The target is GspS-beta, a pilot lipoprotein of the Vibrio type II secretion system. Its site is a largely nonpolar surface formed by helices, strands and loops, with some charged residues. The binder is a 65-residue minibinder. All structures and binding effects here come from computation rather than experiment.

Target sequence: MVGLLCSALSILTLSGCASNDEQARQLEILASNRAGILSAGLPLEYGPLQVMSATAKRHVIEIMMIYNDSAPGAKPISDVVSASVSYYCNNPEIKSQLDKGLLYRIKLRNSRGQLMVDEYISAPSCATK

Starting binder: NKIKFTDKQKEDIAGELFGGIHMVMKQSVIDEYRAAGYSDKETEEAAQKFTDDFLAHIFKPLDNN

Structure prediction before any mutation:
């Protein structure tokens, strides 16, 4: 009786590991390749926005930006976040990456260096937004 | 030996980097022109100029070699 319970616990612990490792490896490769393409010309500046880096950390593509919310014509940071989620969900190339299981981490700092936004965008984000 | 991106590829890369924030800036140009009474054609030209200037600015460092 005791030996059967130990065997059942061992089976439960083994059943998911190989599948998760393969998916994680594939996503890390995809994220690394995509971040490399995105980072080729960084840093970039346009209007109130600077894009400083695009890096891959596991399956997450992290994009770090500086937004000068004091610049003429700058929109509120909340509008910027809403626009980014909507854009990512409606852009076929980006949505394809999200559907594969990649995440985008959007880090946005104001002109004083304060972190104003740190948001993960994923495929489920598109279902709620 | 330069990598050449199509216009679509440039738009996709820029959109991915800027997370759609460039579209908010473009809409502000459109709204400003409409508020000032410009024609639909003039407004469309201004929006296209914004997009062209944005993409040229972003990809300028890749063209300097």
């Amino acid at each position: 009786m005791v030996g059967l319970l130990c065997s059942a616990l061992s089976i439960l612990t083994l059943s998911g590991c190989a599948s998760n490792d393969e998916q994680a490896r594939q996503l890390e490769i995809l994220a690394s390749n995509r971040a490399g393409i995105l980072s080729a010309g960084l840093p970039l500046e346009y209007g109130p926005l600077q894009v400083m880096s695009a890096t891959a950390k596991r399956h997450v593509i992290e994009i770090m930006m500086i937004y000068n919310d004091s610049a003429p014509g700058a929109k509120p940071i909340s509008d910027v976040v809403s626009a980014s989620v909507s854009y990512y969900c409606n852009n076929p190339e980006i949505k394809s990456q999200l559907d594969k299981g990649l995440l985008y981490r959007i880090k946005l700092r104001n002109s004083r260096g304060q972190l104003m936004v740190d948001e993960y965008i994923s495929a489920p984000s598109c279902a709620t937004k | 030996n330069k990598i050449k991106f199509t216009d679509k590829q440039k738009e996709d890369i820029a959109g991915e980097l800027f997370g759609g924030i460039h579209m908010v800036m473009k809409q502000s140009v459109i709204d400003e022109y409409r508020a000032a009474g410009y024609s639909d054609k003039e407004t469309e030209e201004a929006a296209q100029k914004f997009t062209d200037d944005f993409l040229a600015h972003i990809f300028k460092p890749l063209d300097n070699n």

## Design 1: Gly20Asp

Gly20Asp adds a negative charge to the binder's first helix. The starting binder cannot be placed reliably, so Gly20 has no known partners. In this binder, the replacement reduces predicted binding. Neither version settles on the target, leaving the cause unclear, and the start remains the working design.

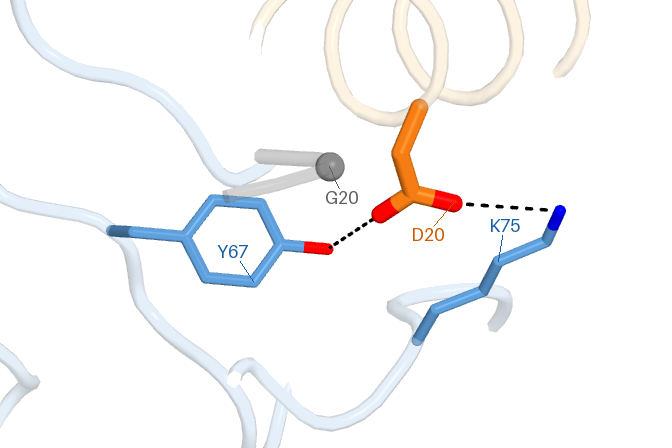
Gly20Asp with target Tyr67 and Lys75, showing the old side chain in gray, the new in orange and target residues in blue. Dashes in these pictures mark polar contacts in a single prediction; a bond that most other predictions lack is treated as absent in the text.

## Design 2: Ile21Leu and Met25Asn

Ile21Leu and Met25Asn alter neighboring turns of that helix, where contacts are still undefined. This binder is a much stronger predicted hit and becomes the working design. Leu21 lies against target Tyr46, Pro48, Leu49 and Val80, while Asn25 grazes Tyr46 and Lys75. Leucine plausibly suits the nonpolar patch and asparagine its polar edge, but their contributions cannot be separated.

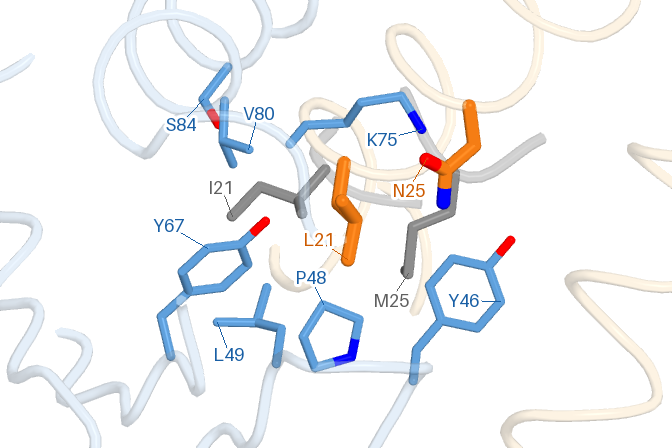
Ile21Leu and Met25Asn with target Tyr46, Pro48, Leu49, Lys75 and Val80.

## Design 3: Gly20Trp and Ile58Pro

Gly20Trp enlarges a residue that just brushes target Val80, Ala83, Ser84 and Tyr87. Ile58Pro replaces a second-helix residue resting on target Leu44 and Tyr46. The variant is expected to lose much of its affinity, and has no dependable placement. Tryptophan may crowd the interface, or proline may break the helix.

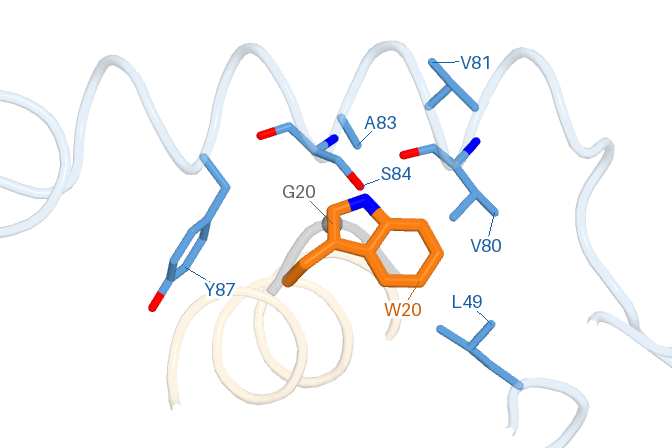
Gly20Trp with target Val80, Ala83, Ser84 and Tyr87.

## Design 4: Leu21Val

Leu21Val shortens the side chain touching target Tyr46, Pro48, Leu49 and Val80. The replacement leaves predicted binding about the same. Valine keeps these partners except Pro48, suggesting that this contact is dispensable. The working design retains leucine.

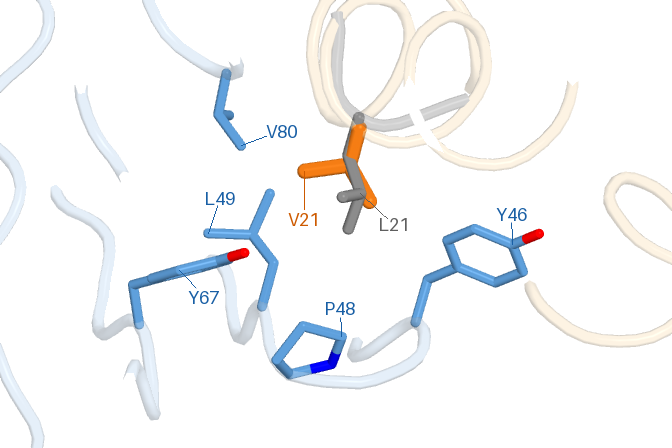
Leu21Val with target Tyr46, Pro48, Leu49 and Val80.

## Design 5: Leu17Met and Asn25Phe

Leu17Met changes a residue nestled against target Leu38, Val51 and Ile63, and Asn25Phe one lightly touching Tyr46 and Lys75. The model makes this a much weaker hit than the working design, with no clear binding position. Flexible methionine may fit less snugly, or phenylalanine may suit the polar edge poorly.

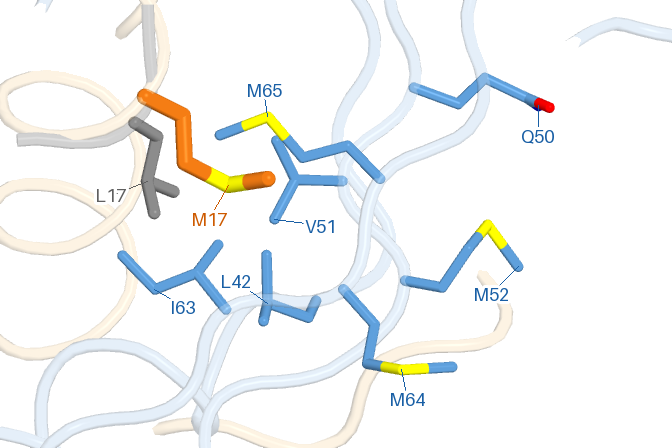
Leu17Met with target Leu42, Val51, Ile63 and Met65.

## Design 6: Leu17Phe and Phe18Ala

Leu17Phe adds bulk against target Leu38, Val51 and Ile63. Phe18Ala removes the ring covering target Leu44, Glu45, Tyr46, Leu49 and Val51. Predicted affinity falls sharply, and the binder's placement becomes uncertain. Overfilling one spot or emptying the other could be responsible.

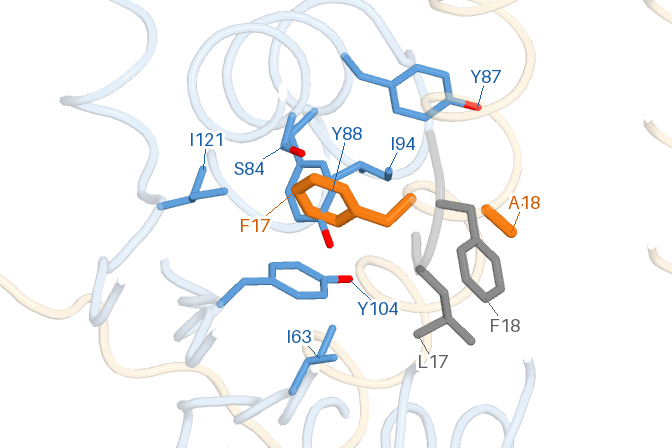
Leu17Phe and Phe18Ala with target Ile63, Tyr87, Tyr88 and Tyr104.

## Design 7: Val24Leu

Val24Leu lengthens a first-helix residue that touches only target Lys75. In this binder, it boosts predicted binding and is carried forward. Leu24 also reaches target Asp79, Val80 and Ala83, and this wider coverage probably helps. Binder Asn25 gains a hydrogen bond to target Tyr46 and Ser28 one to Lys75. Binder Leu21 also meets Lys75, while His57 leaves Tyr46.

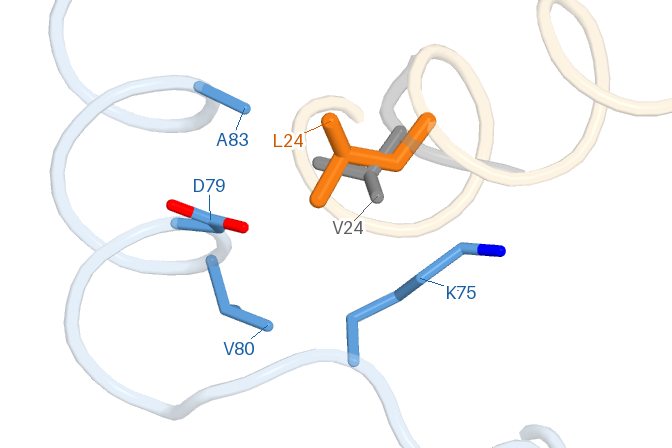
Val24Leu with target Lys75, Asp79, Val80 and Ala83.

## Design 8: Ile13Gln

Ile13Gln puts a polar amide where the binder leans on target Ile37 and Leu38. The result is a far weaker predicted hit. Glutamine keeps those neighbors, but the binder shifts, pulling its Ile3, Phe5 and Leu21 away from target Ala40, Gly41 and Val80, respectively. The amide probably matches this greasy surface poorly.

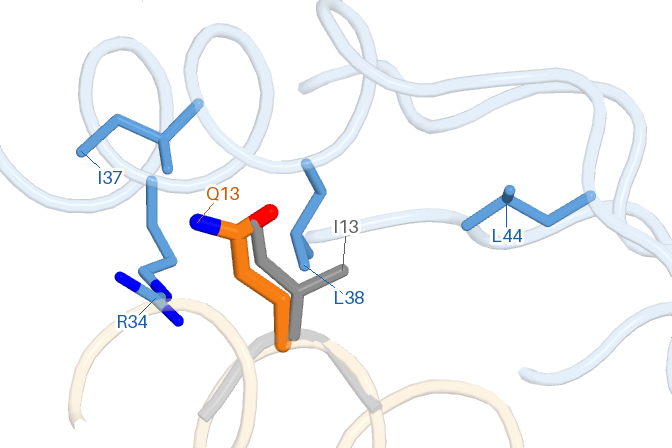
Ile13Gln with target Arg34, Ile37 and Leu38.

## Design 9: Phe18Val and Phe59His

Phe18Val shrinks the side chain spanning target Leu44, Glu45, Tyr46, Leu49 and Val51. Phe59His changes a second-helix residue that skims Leu44. The variant is predicted to lose affinity heavily, and no trustworthy complex emerges. Valine may underfill the site, although histidine could also disturb the binder's own packing.

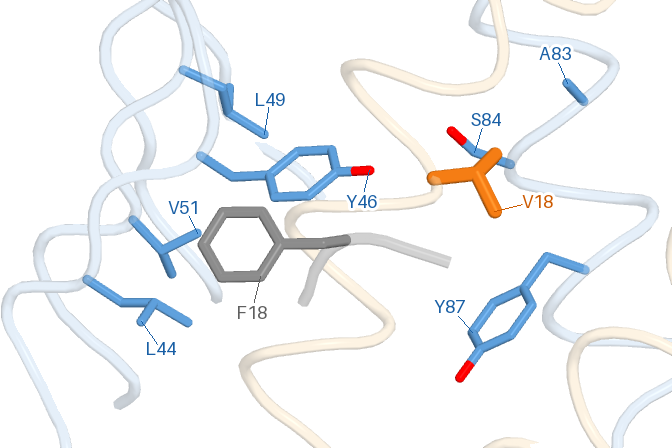
Phe18Val with target Leu44, Tyr46, Leu49 and Val51.

## Design 10: Asp12Asn and Glu16Lys

Asp12Asn removes a negative charge near target Glu93. Glu16Lys reverses the charge of a residue that forms a salt bridge with target Arg34, a hydrogen bond to Tyr104 and a backbone hydrogen bond with Tyr88. Together they greatly reduce predicted binding and leave the placement unresolved. Repulsion between lysine and Arg34 is a likely cause, though neither replacement is isolated.

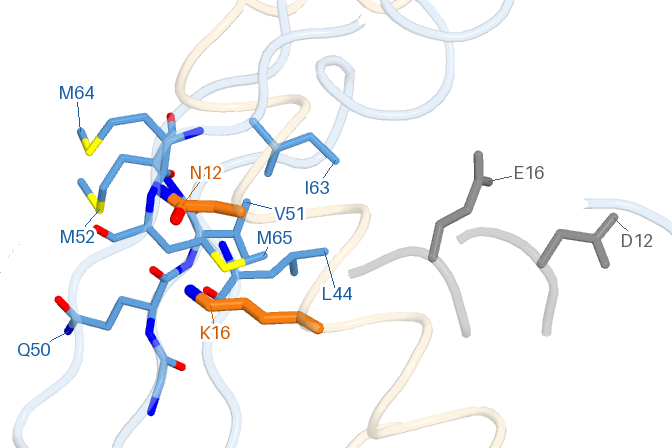
Asp12Asn and Glu16Lys with target Leu44, Leu49, Val51 and Ile63.

## Design 11: Phe18Trp

Phe18Trp enlarges the ring lying across target Leu44, Glu45, Tyr46, Leu49 and Val51. This is a much weaker computed hit, without a convincing docked position. Since pairs containing alanine or valine here also fare badly, the site seems to favor phenylalanine's size and shape.

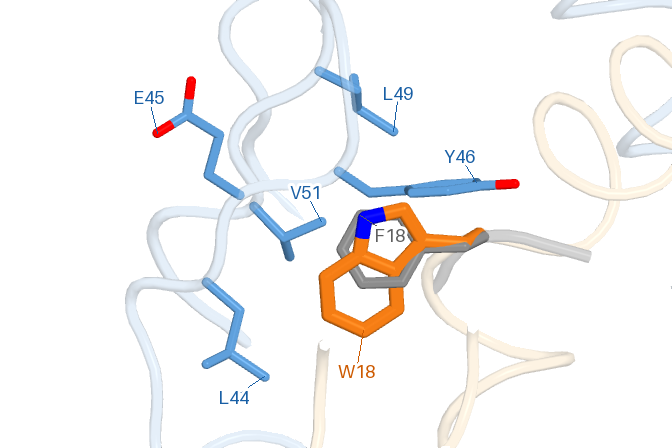
Phe18Trp with target Leu44, Glu45, Tyr46, Leu49 and Val51.

## Design 12: Gly20Ile

Gly20Ile adds a branched side chain where the binder passes close to target Ala83, Ser84 and Tyr87. The variant is expected to lose substantial affinity and cannot be positioned reliably. Isoleucine may hold the binder and target helices apart.

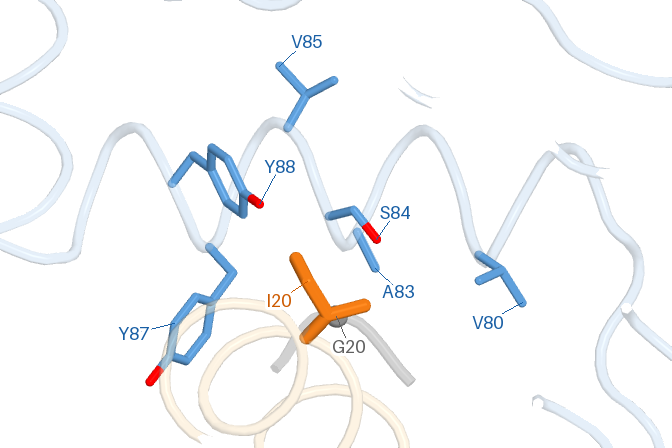
Gly20Ile with target Val80, Ala83, Ser84 and Tyr87.

## Design 13: Gly20Arg

Gly20Arg places a long, positive side chain at the same approach to target Ala83, Ser84 and Tyr87. It sharply reduces predicted binding, again leaving the complex uncertain. Acidic, aromatic, branched and basic residues here all accompany losses, pointing to limited space rather than charge.

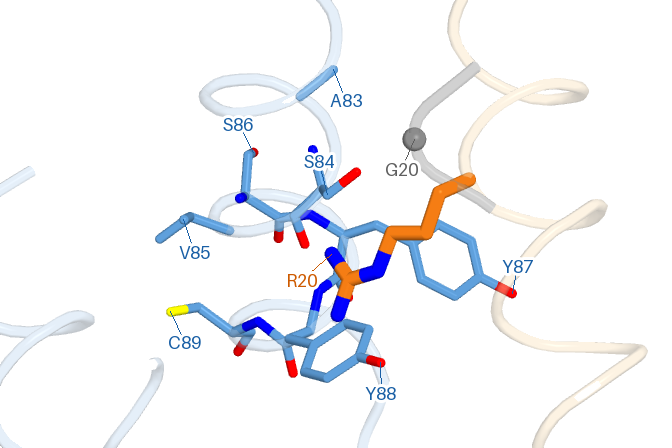
Gly20Arg with target Ala83, Ser84, Tyr87 and Tyr88.

## Design 14: Glu16Phe

Glu16Phe replaces the acid that bonds with target Arg34 and Tyr104 and lies against Leu38 and Ile94. The binder is a far weaker predicted hit, with no settled placement. Despite the nonpolar neighbors, a ring apparently cannot compensate for the carboxylate's polar bonds.

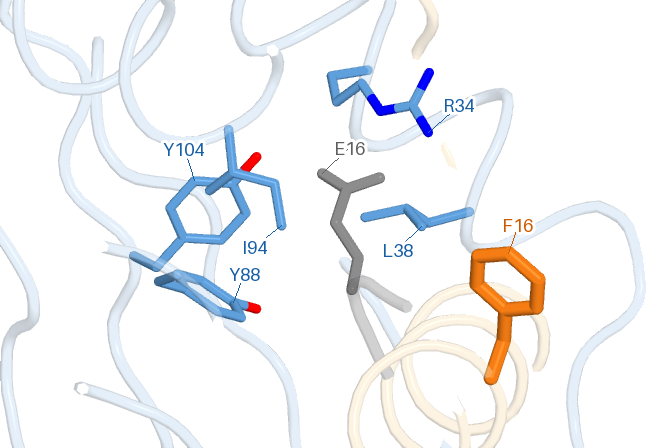
Glu16Phe with target Arg34, Leu38, Tyr88, Ile94 and Tyr104.

## Design 15: Pro61Ala

Pro61Ala changes a second-helix residue with no consistent target partner. The variant is predicted to gain affinity and becomes the working design. Ala61 only grazes target Leu44, so the benefit may come from a more regular helix. Binder His57 gains a hydrogen bond to the backbone of target Glu45, and Asn25 one to Lys75. Meanwhile binder Leu21 releases Lys75 and Val80, and Met23 releases Tyr87.

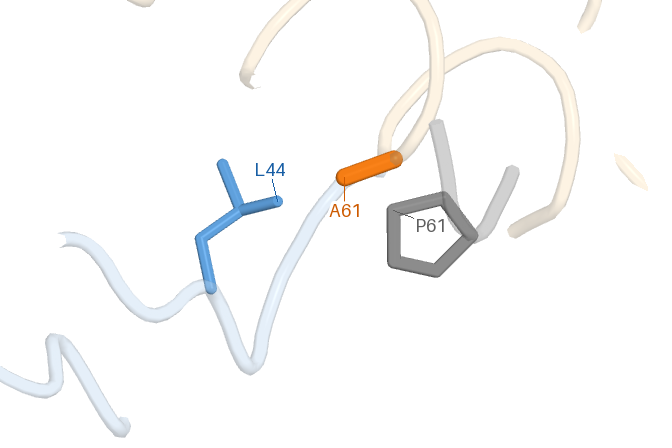
Pro61Ala with target Leu44.

## Design 16: Leu24Phe and Leu62Arg

Leu24Phe enlarges the residue against target Lys75, Asp79, Val80 and Ala83. Leu62Arg adds charge where the second helix meets target Gly41 and Leu44. The pair strongly reduces predicted binding. Phe24 loses Lys75, while Arg62 touches Ala40 and Leu44 and hydrogen-bonds to the backbone of Ile37 and Ala40. Binder Ile3 and Phe5 leave the target's Ala40–Gly41 patch, which may outweigh new contacts elsewhere. Either replacement could be the cause.

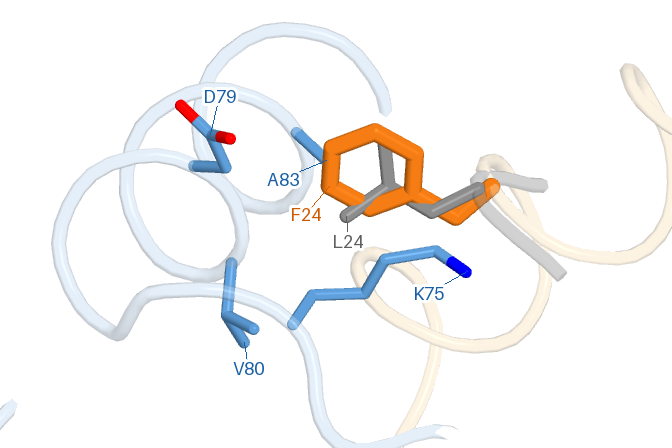
Leu24Phe with target Lys75, Asp79, Val80 and Ala83.

## Design 17: Glu16Pro

Glu16Pro replaces the first-helix partner of target Arg34, Leu38, Tyr88 and Tyr104. It gives a much weaker predicted hit. Proline touches Leu38, Tyr88 and Ile94 and keeps the backbone hydrogen bond with Tyr88, while binder Asp12 gains one with Arg34. Losing the salt bridge and the Tyr104 bond probably explains the drop, as with lysine and phenylalanine, and proline may also strain the helix.

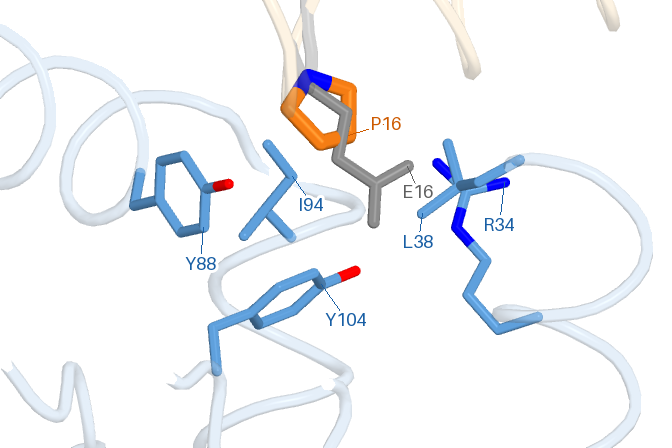
Glu16Pro with target Arg34, Leu38, Tyr88, Ile94 and Tyr104.

## What the target favors

Design 15 is the best overall, carrying Ile21Leu, Val24Leu, Met25Asn and Pro61Ala. Its interface is confidently modelled, and its predicted binding far exceeds that of the start.

Final binder: NKIKFTDKQKEDIAGELFGGLHMLNKQSVIDEYRAAGYSDKETEEAAQKFTDDFLAHIFKALDNN

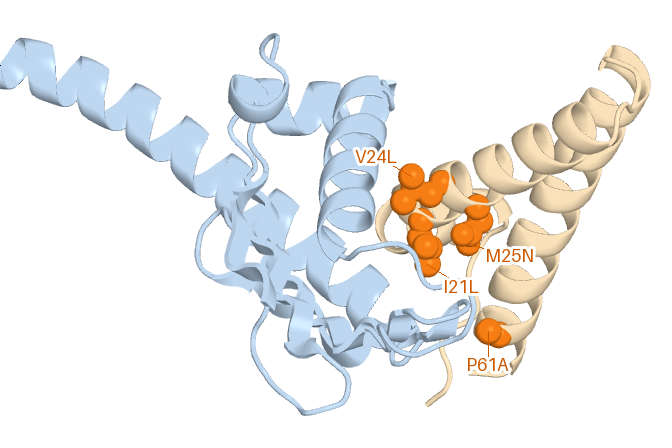
The final complex, with the target in pale blue, the binder in pale orange and side chains that differ from the start as orange spheres.

The predictions favor a nonpolar face on the binder's first helix. Ile13 covers target Ile37 and Leu38, Leu17 meets Leu38, Val51 and Ile63, and Phe18 spans the strand surface around Tyr46. Position 21 accepts leucine or valine, while position 24 does best with leucine. Leu17 is only tested in paired replacements, so its preference is less certain.

Polar contacts complete the modelled interface. Binder Glu16 pairs with target Arg34 and Tyr104, and Asn25 and Ser28 bond with Lys75. The second helix prefers alanine to proline at position 61.

The predictions argue against adding a side chain at Gly20, removing the acid at 16, making 13 polar or resizing the ring at 18.